# Interface mutations in a minibinder against a Zixibacteria response regulatory domain

## The starting design and its pose

The starting design was a helical minibinder of 64 residues, modelled with its first helix lying against a response regulatory domain-containing protein from the unclassified candidate division Zixibacteria. All structures and effects described here were computed rather than measured, and real binding may differ.

Target sequence: MKNILIVDDEEDIRSLYQCELEGEGYKTHSVASGEEALQFIGADTSVDLVILDIKMGLLDGLQVLERLRGMKSDLPVILNSAYSTYKNNFTSWLADAYLVKSPNLDELKTQVKELLAP

Starting binder sequence: SAEEERERLIRVVALAIVKKLKKRGLEDTASDEEILSMIREFKREKGLNIDPYEVLRAVKELLQ

Modelled complex:
């Protein structure tokens, strides 16, 4: 069973994504901040993929992504943003996928399945 | 500053190369020339004006 970490400061997004991905057969955890995400991953927990919001409070998702690559360089990360403009930031090249937030989660589910495929 | 941004770009490229090496299982066996080849390909693909030897040094530091 694959474990997905959802990192987003909006509770409604975390709840929606957990419901939808658990319906696809994944185990999920969610955290509200980048610092919590780094602590969760650093605590040697089983995480197979991270869905990472860019705009969060004090520590934004691009900073989290860069730190994650220093910790677990091959952990799949999907950036999930309300804005397409962060695609032009070279730190985004460290992600495995970049998605613009949408009420339709089909692309997110497709990317999760592809990145978790053996 | 421009210098800080250049240094950050080098680190990001190095992290991307380390990711590619680990995905291919080459992190312990790739030669400097093989790593440089990957760096030059990445540089070309992204249209970057960066020194591949600075990236190589950063890659080797990350792999230690």
């Amino acid at each position: 069973m694959k474990n997905i970490l959802i990192v987003d400061d909006e509770e409604d997004i975390r709840s929606l994504y957990q419901c939808e991905l658990e319906g696809e057969g994944y185990k999920t955890h969610s955290v509200a901040s980048g610092e919590e995400a780094l602590q969760f991953i650093g605590a040697d927990t089983s995480v197979d993929l991270v869905i990472l919001d860019i705009k969060m409070g004090l520590l934004d998702g691009l900073q989290v992504l860069e730190r994650l690559r220093g910790m677990k360089s091959d952990l799949p990360v999907i950036l999930n943003s309300a804005y397409s403009t962060y695609k032009n930031n070279f730190t985004s090249w460290l992600a495995d996928a970049y998605l613009v937030k949408s009420p339709n989660l089909d692309e997110l589910k497709t990317q999760v399945k592809e990145l978790l495929a053996p | 500053s421009a210098e800080e941004e250049r240094e950050r770009l080098i680190r990001v490229v190095a992290l991307a190369i380390v990711k590619k090496l680990k995905k291919r299982g080459l992190e312990d066996t790739a030669s400097d020339e093989e790593i440089l080849s990957m760096i030059r390909e990445f540089k070309r693909e992204k249209g970057l004006n960066i020194d591949p030897y600075e990236v190589l040094r950063a890659v080797k530091e990350l792999l230690q």

Binder helix 1 crossed a hydrophobic patch, with E5 against target F90, L9 against target F90 and W93, V12 against target F90, T91 and L94, and L15 against target R69 and L94. On one side, binder R8 and R11 formed salt bridges with target E66, and R8 also touched target F90 and hydrogen-bonded to T91. On the other, binder K19 paired with target D96 while lying against the like-charged R69, and binder K22 hydrogen-bonded to target S73. Binder F42 and K46 in helix 2, with L48 in the following loop, gathered around target W93.

Each trial mutated the best design so far, called the incumbent. Residues below belong to the binder unless identified as the target's.

## Helix 1 and its charged partners

Following K23R in trial 1, the complex showed improved predicted binding. K23 had made no lasting contact, whereas R23 formed a salt bridge with target D96, rested against target D74 and hydrogen-bonded to its backbone. K22 also settled against target S73 and D74. Arginine's longer reach and broad hydrogen-bonding group probably suited this acidic region well enough to offset the nearby positive charge of target R69. K23R was carried forward.

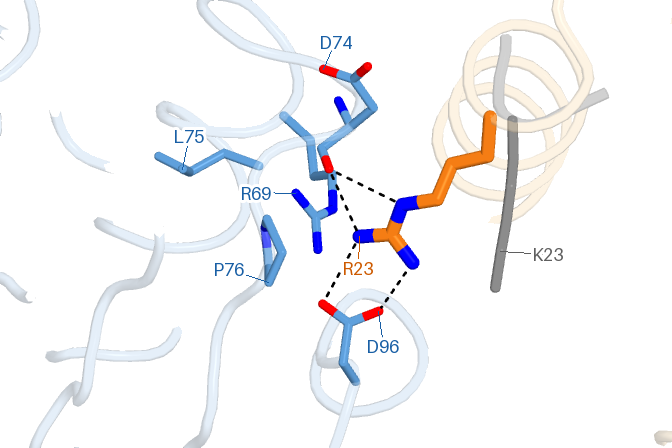
K23R beside target R69, D74, L75, P76 and D96, with the old side chain in gray, the new one in orange and target residues in blue. The close-ups each come from a single predicted structure, whose polar contacts are dashed; only those that persist from model to model count as bonds in the text.

Once R8G+L9F+R11Y+A16I was introduced in trial 2, the design became a far weaker binder in the prediction and was discarded. It could not be placed reliably on the target, so its new contacts were unknown. Removing both arginines that paired with target E66 was a plausible cause, and glycine may have loosened the helix, but neither effect could be separated from the added bulk at positions 9 and 16.

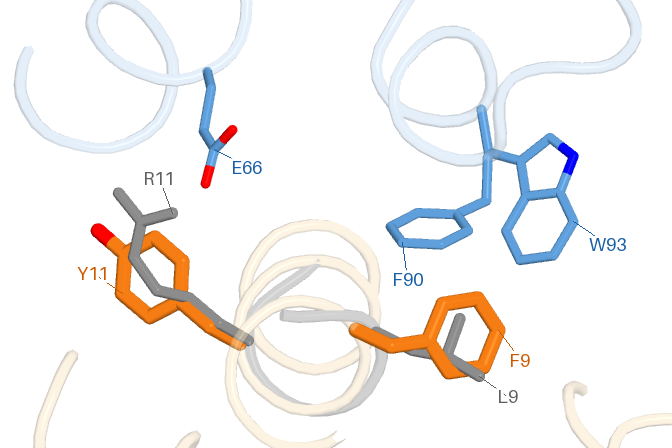
L9F and R11Y overlaid on the incumbent's pose, with target E66, F90 and W93.

With the incumbent as the baseline, E5F+R8L+L9K+L15F in trial 3 sharply lowered predicted affinity and was rejected. No dependable pose emerged. R8L removed a charged partner of target E66, L9K put a charge where leucine had met target F90 and W93, and rings replaced the contacting side chains at positions 5 and 15. Any of these could have contributed.

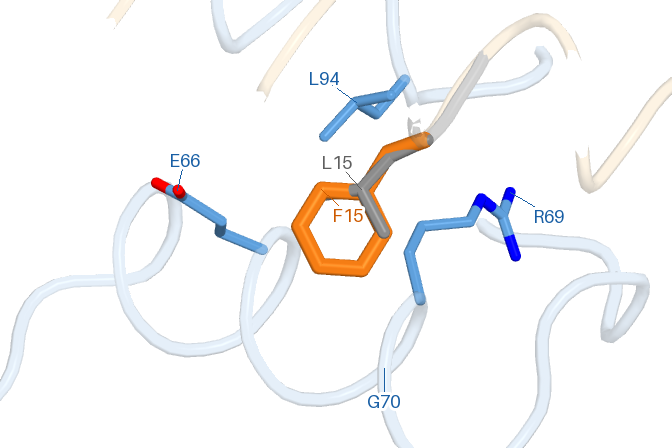
L15F overlaid on the incumbent's pose, with target E66, R69, G70 and L94.

Predicted binding after R11E in trial 4 was far worse than that of the incumbent, which was retained. This mutation alone left the binding mode uncertain. R11 had formed a salt bridge with target E66, so the charge reversal probably turned attraction into repulsion.

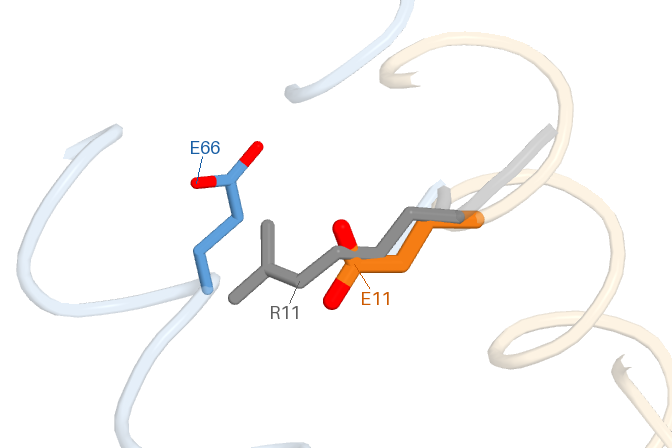
R11E with target E66.

## The W93 contact and the interface margin

Trial 5 tested F42M, and predicted affinity for the target worsened. M42 still lay against target W93, so no lost partner explained the decline. A flat, rigid phenyl ring may have matched the tryptophan better than a flexible methionine did. F42 was kept.

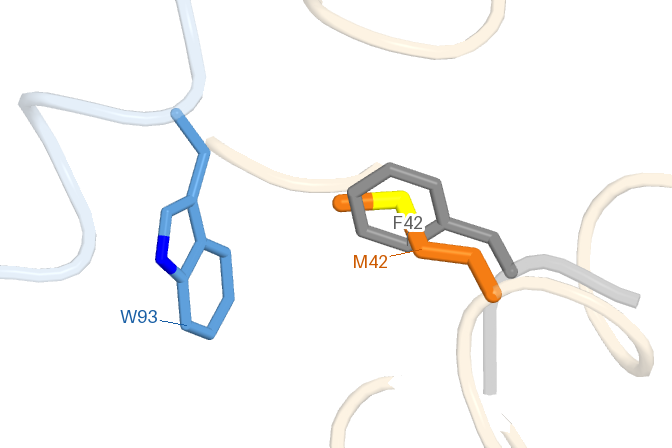
F42M with target W93.

With E7K in trial 6, the binder was predicted to bind the target about as before. Neither glutamate nor lysine at this helix 1 position held a contact with the target, which probably explained why a charge reversal was tolerated here. The incumbent was unchanged.

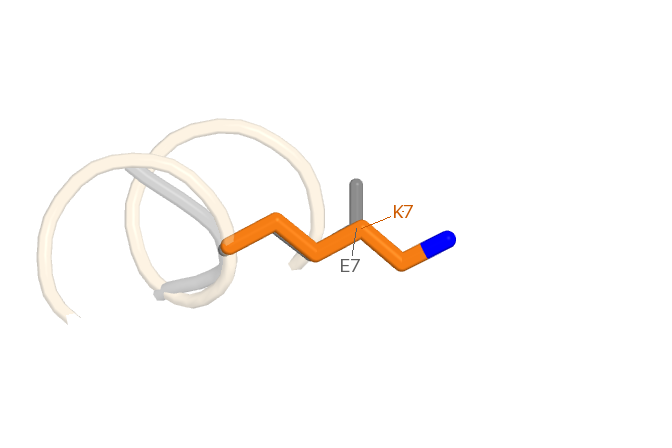
E7K, with no target residue near enough to be drawn.

## Helix 1 along the hydrophobic patch and target loops

Following L9I+V12L+V18A+K22M in trial 7, the complex showed severely impaired predicted binding, and the set was dropped. The variant had no trustworthy pose. V12 had nestled among target F90, T91 and L94, where a larger leucine may have been crowded. The reshaping of L9 and the changes to V18 and K22 near target S73 prevented any firm attribution.

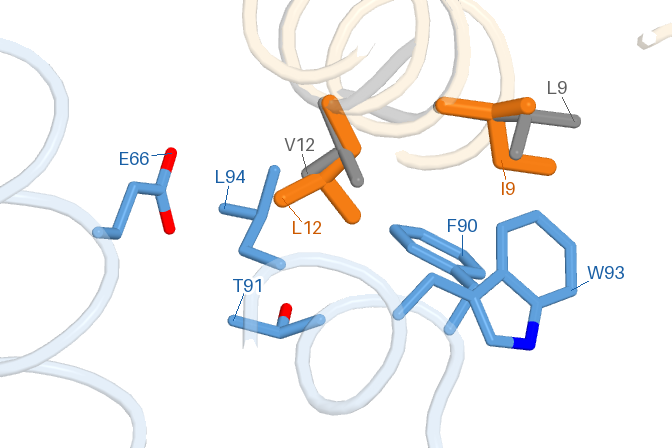
V12L and L9I superposed on the incumbent's pose, with target E66, F90, T91, W93 and L94.

Once A2M+R23K+D28E+K43I was introduced in trial 8, the design became a weaker predicted binder and was set aside. Returning to K23 gave up the contacts with target D74 and D96, and K22 no longer rested on target D74. The other mutated positions engaged the target neither before nor after. Because trial 1 had isolated the opposite change, R23K was the likeliest cause.

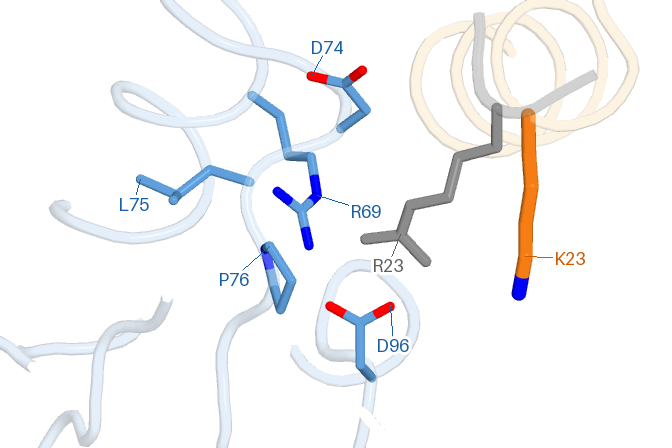
R23K with target R69, D74, L75, P76 and D96.

Relative to the incumbent, R8K+L15T+K19Y+K46F in trial 9 greatly lowered predicted affinity and was not adopted. Its placement on the target was unresolved. K19Y removed the charge that had paired with target D96, and L15T offered less hydrophobic surface to target L94. Both were plausible liabilities, although the changes facing target E66 and W93 could not be assessed separately.

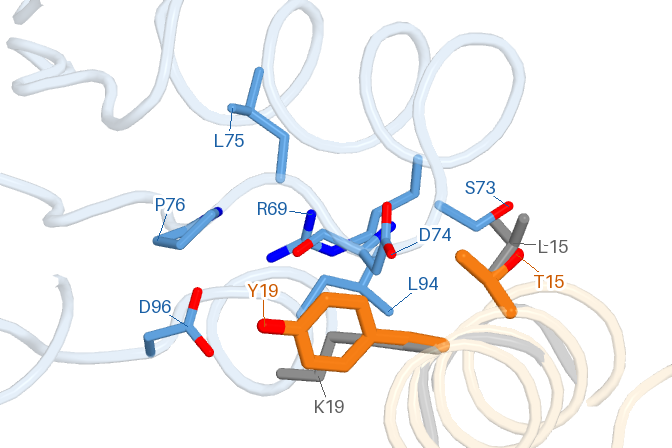
K19Y and L15T superposed on the incumbent's pose, with target R69, S73, D74, L75, P76, L94 and D96.

Computed binding after V18E+K19E+K22S+R23H in trial 10 was far worse than that of the incumbent, and the variant was discarded. No reliable complex was obtained. The mutations stripped positive charge from the stretch facing target D74 and D96 and added glutamates, probably setting one acidic surface against another.

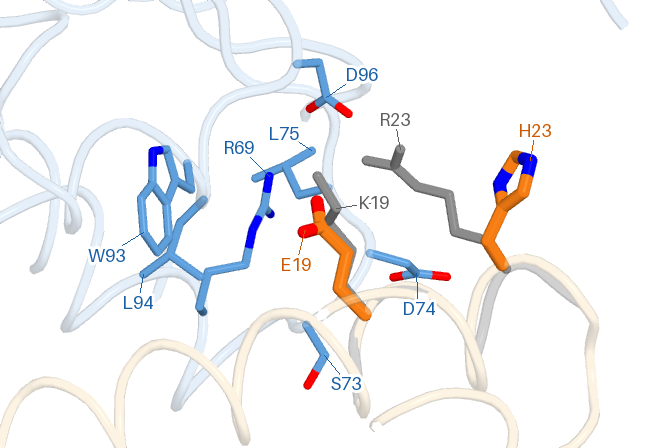
K19E and R23H overlaid on the incumbent's pose, with target R69, S73, D74, L75, W93, L94 and D96.

Trial 11 tested R8E+A16Y+K19H+T29I, and predicted affinity worsened greatly, leaving the incumbent in place. Without a credible pose, only the former contacts offered clues. E8 may have repelled target E66, the mostly neutral H19 would be a poor salt-bridge partner for target D96, and Y16 may have been too large beside target L94. T29 had made no persistent contact.

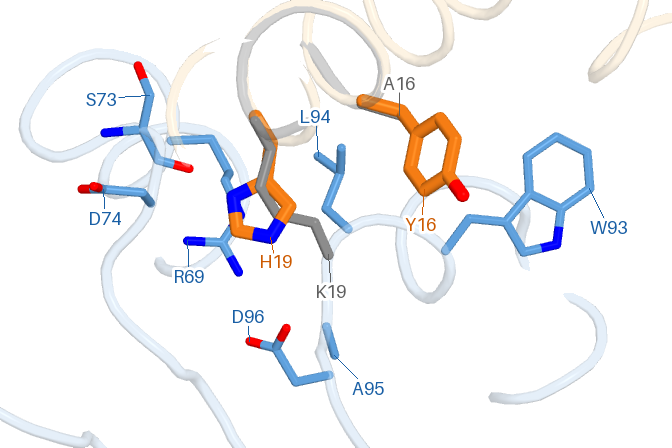
K19H and A16Y overlaid on the incumbent's pose, with target R69, S73, D74, W93, L94, A95 and D96.

With E7K+A16I+K19R+E34Q in trial 12, the binder was predicted to bind the target more readily. A16 had only grazed target L94, whereas I16 packed against both W93 and L94. R19 kept the lysine's contacts, including the salt bridge to target D96, and added a hydrogen bond to the backbone of target S73. Meanwhile, L9 lost contact with target W93, and K22 lost its packing against target S73 and D74.

Positions 7 and 34 stayed clear of the target, so fuller hydrophobic packing at 16 and added hydrogen bonding at 19 were the likely contributors, though neither was isolated. The result also suggested that A16I alone had not caused the decline in trial 2. All four mutations were carried forward.

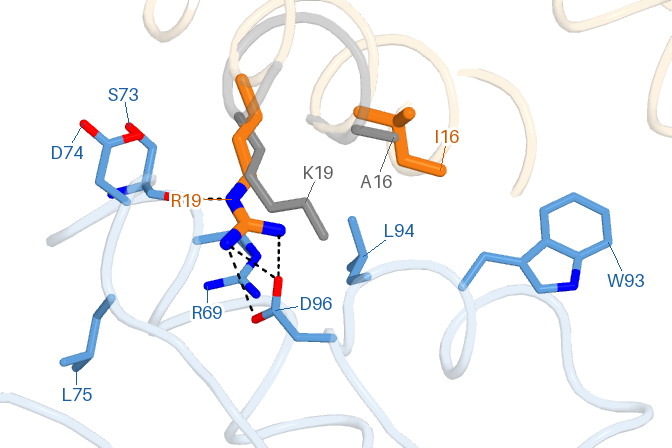
K19R and A16I with target R69, S73, D74, L75, W93, L94 and D96.

Following L9Q+L15F+R19V+K22R in trial 13, the complex showed strongly impaired predicted binding, and the set was rejected. The binder's position was uncertain. Valine could not reproduce the polar bonds of R19 to target S73 and D96, and glutamine made the side chain facing target F90 polar. L15F again accompanied a large loss, but again among other mutations.

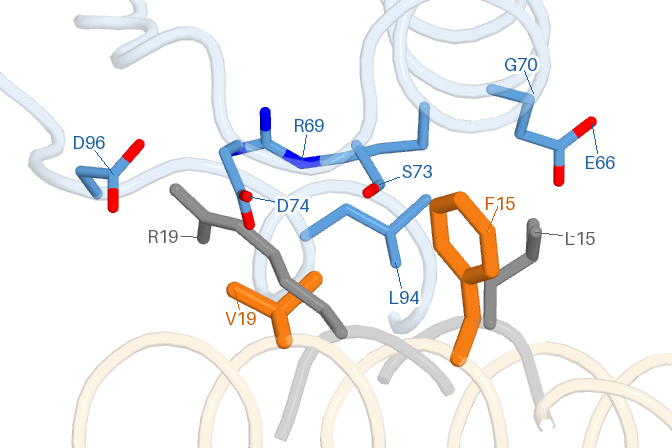
R19V and L15F with target E66, R69, G70, S73, D74, L94 and D96.

Once K22A was introduced in trial 14, the design became a tighter predicted binder. By this stage K22 only brushed target S73, and A22 made no stable contact, so the gain appeared to be indirect. R19 exchanged its contacts with target S73 for a salt bridge with target D74, R23 packed against that same aspartate, and L62 in helix 3 gained a backbone hydrogen bond to target K72. Removing the lysine may have eased crowding among the positive side chains, and alanine also favors a helix. K22A was carried forward.

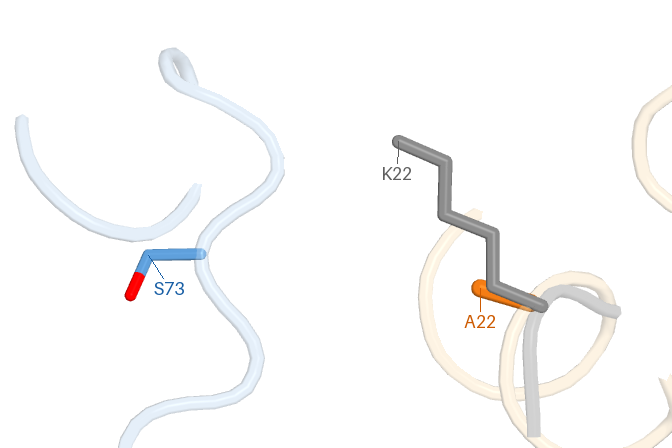
K22A with target S73.

## The salt bridges and the aromatic surface

Against the incumbent, R8K+K20R+K43M+N49D in trial 15 raised predicted affinity, and all four mutations were kept. K8 preserved the salt bridge with target E66 and the packing against target F90 but lost the hydrogen bond to target T91. E5 also left target F90, and positions 20, 43 and 49 had no consistent target contact in either design. The contacts did not explain the improvement, although they indicated that lysine could serve at position 8.

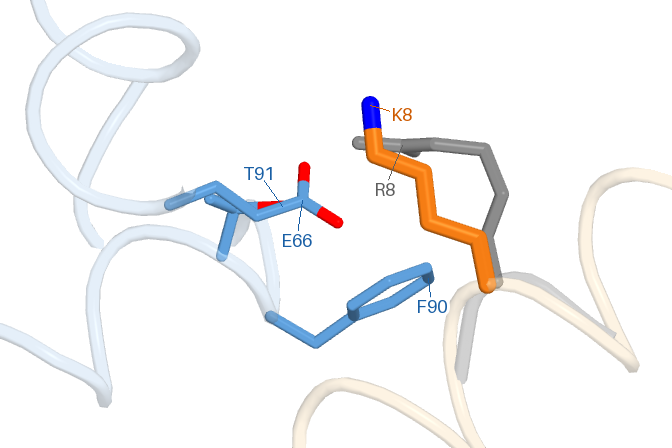
R8K with target E66, F90 and T91.

Modelled binding after R19Y in trial 16 was far worse than that of the incumbent, so R19 stayed. Y19 lay against target R69, D74 and D96 and hydrogen-bonded to D96, but the arginine's salt bridges to both aspartates and its bond to the D74 backbone were gone. R23 also lost its salt bridge with target D74, V12 its contact with target T91, and L15 its contact with target L94. A neutral ring apparently could not replace the positive charge here, and the disturbance seemed to spread along the helix.

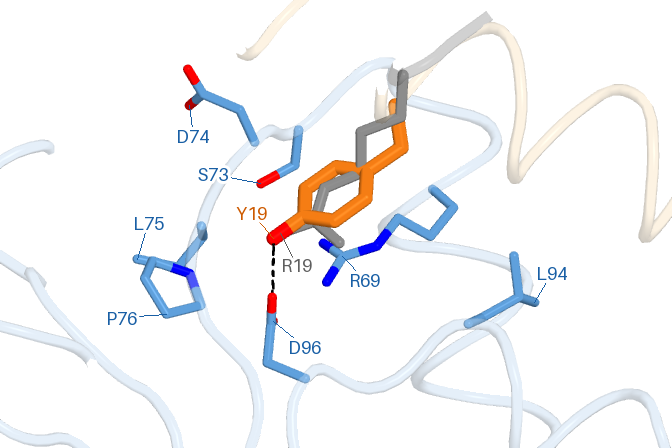
R19Y with target R69, S73, D74, L75, P76, L94 and D96.

Trial 17 tested L9F+R23K+F42W+L62E, and predicted affinity fell steeply. F9 reached target W93 as well as F90, W42 remained against target W93, and E5 returned to target F90. However, K23 only skimmed target D74 and D96, where R23 had formed salt bridges. The hydrogen bond from position 62 to target K72 disappeared, as did that from R19 to the backbone of target D74. These polar losses probably outweighed any benefit from added aromatic contact, and the set was discarded.

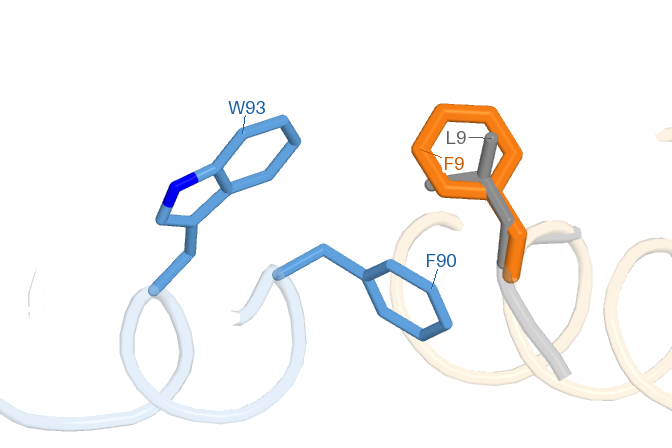
L9F with target F90 and W93.

With L48P in trial 18, the binder was expected to bind the target less readily, and L48 was retained. Both side chains touched target W93, so the contacts alone did not account for the difference. Proline may have covered the ring less fully or constrained the loop unfavorably.

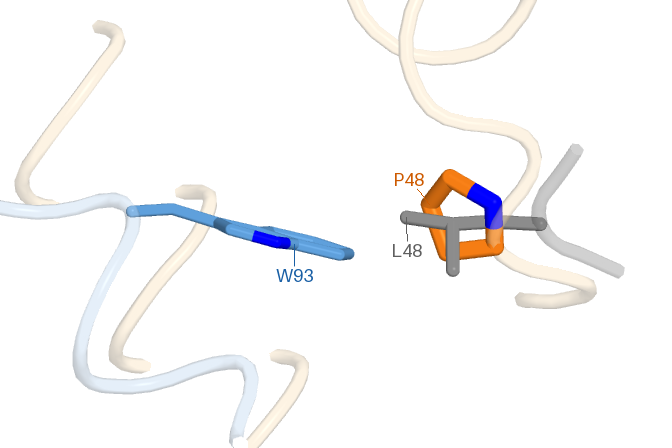
L48P with target W93.

## The complete interface

The best design was the incumbent established in trial 15, which differed from the start by E7K+R8K+A16I+K19R+K20R+K22A+K23R+E34Q+K43M+N49D. Its predicted binding was far better than that of the starting design, and its interface was modelled with confidence.

Final binder sequence: SAEEERKKLIRVVALIIVRRLARRGLEDTASDEQILSMIREFMREKGLDIDPYEVLRAVKELLQ

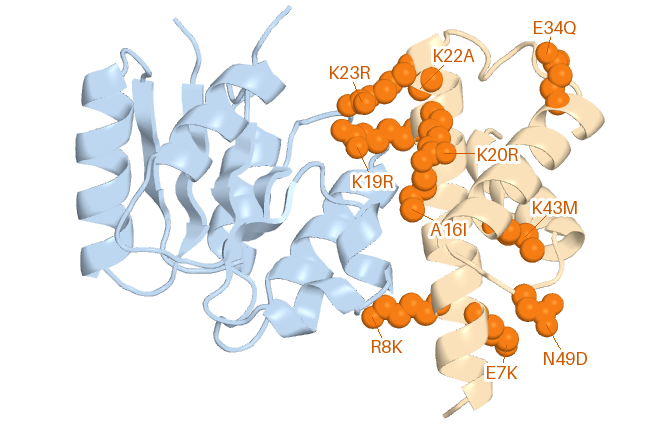
The final complex, with the target in pale blue, the binder in pale orange and side chains that differ from the start as orange spheres.

The predictions favored a helix with a hydrophobic center and positive charge on both flanks. In the center, the aliphatic L9, V12, L15 and I16 covered the target patch around F90, W93 and L94. F42, K46 and L48 completed the packing around target W93, with phenylalanine preferred to methionine at 42 and leucine to proline at 48. On one flank, target E66 was matched by R11 and by lysine or arginine at 8. On the other, target D74 and D96 were best served by arginines at 19 and 23, with alanine preferred to lysine at the neighboring position 22. L62 added a backbone hydrogen bond to target K72.

The predictions argued most clearly against an acidic residue at 11, tyrosine at 19 and lysine in place of arginine at 23. Variants that removed the positive charge at 8, enlarged V12, or put polar or aromatic side chains into the aliphatic center also fared poorly, although those mutations were only tested in combination and their individual costs remained uncertain.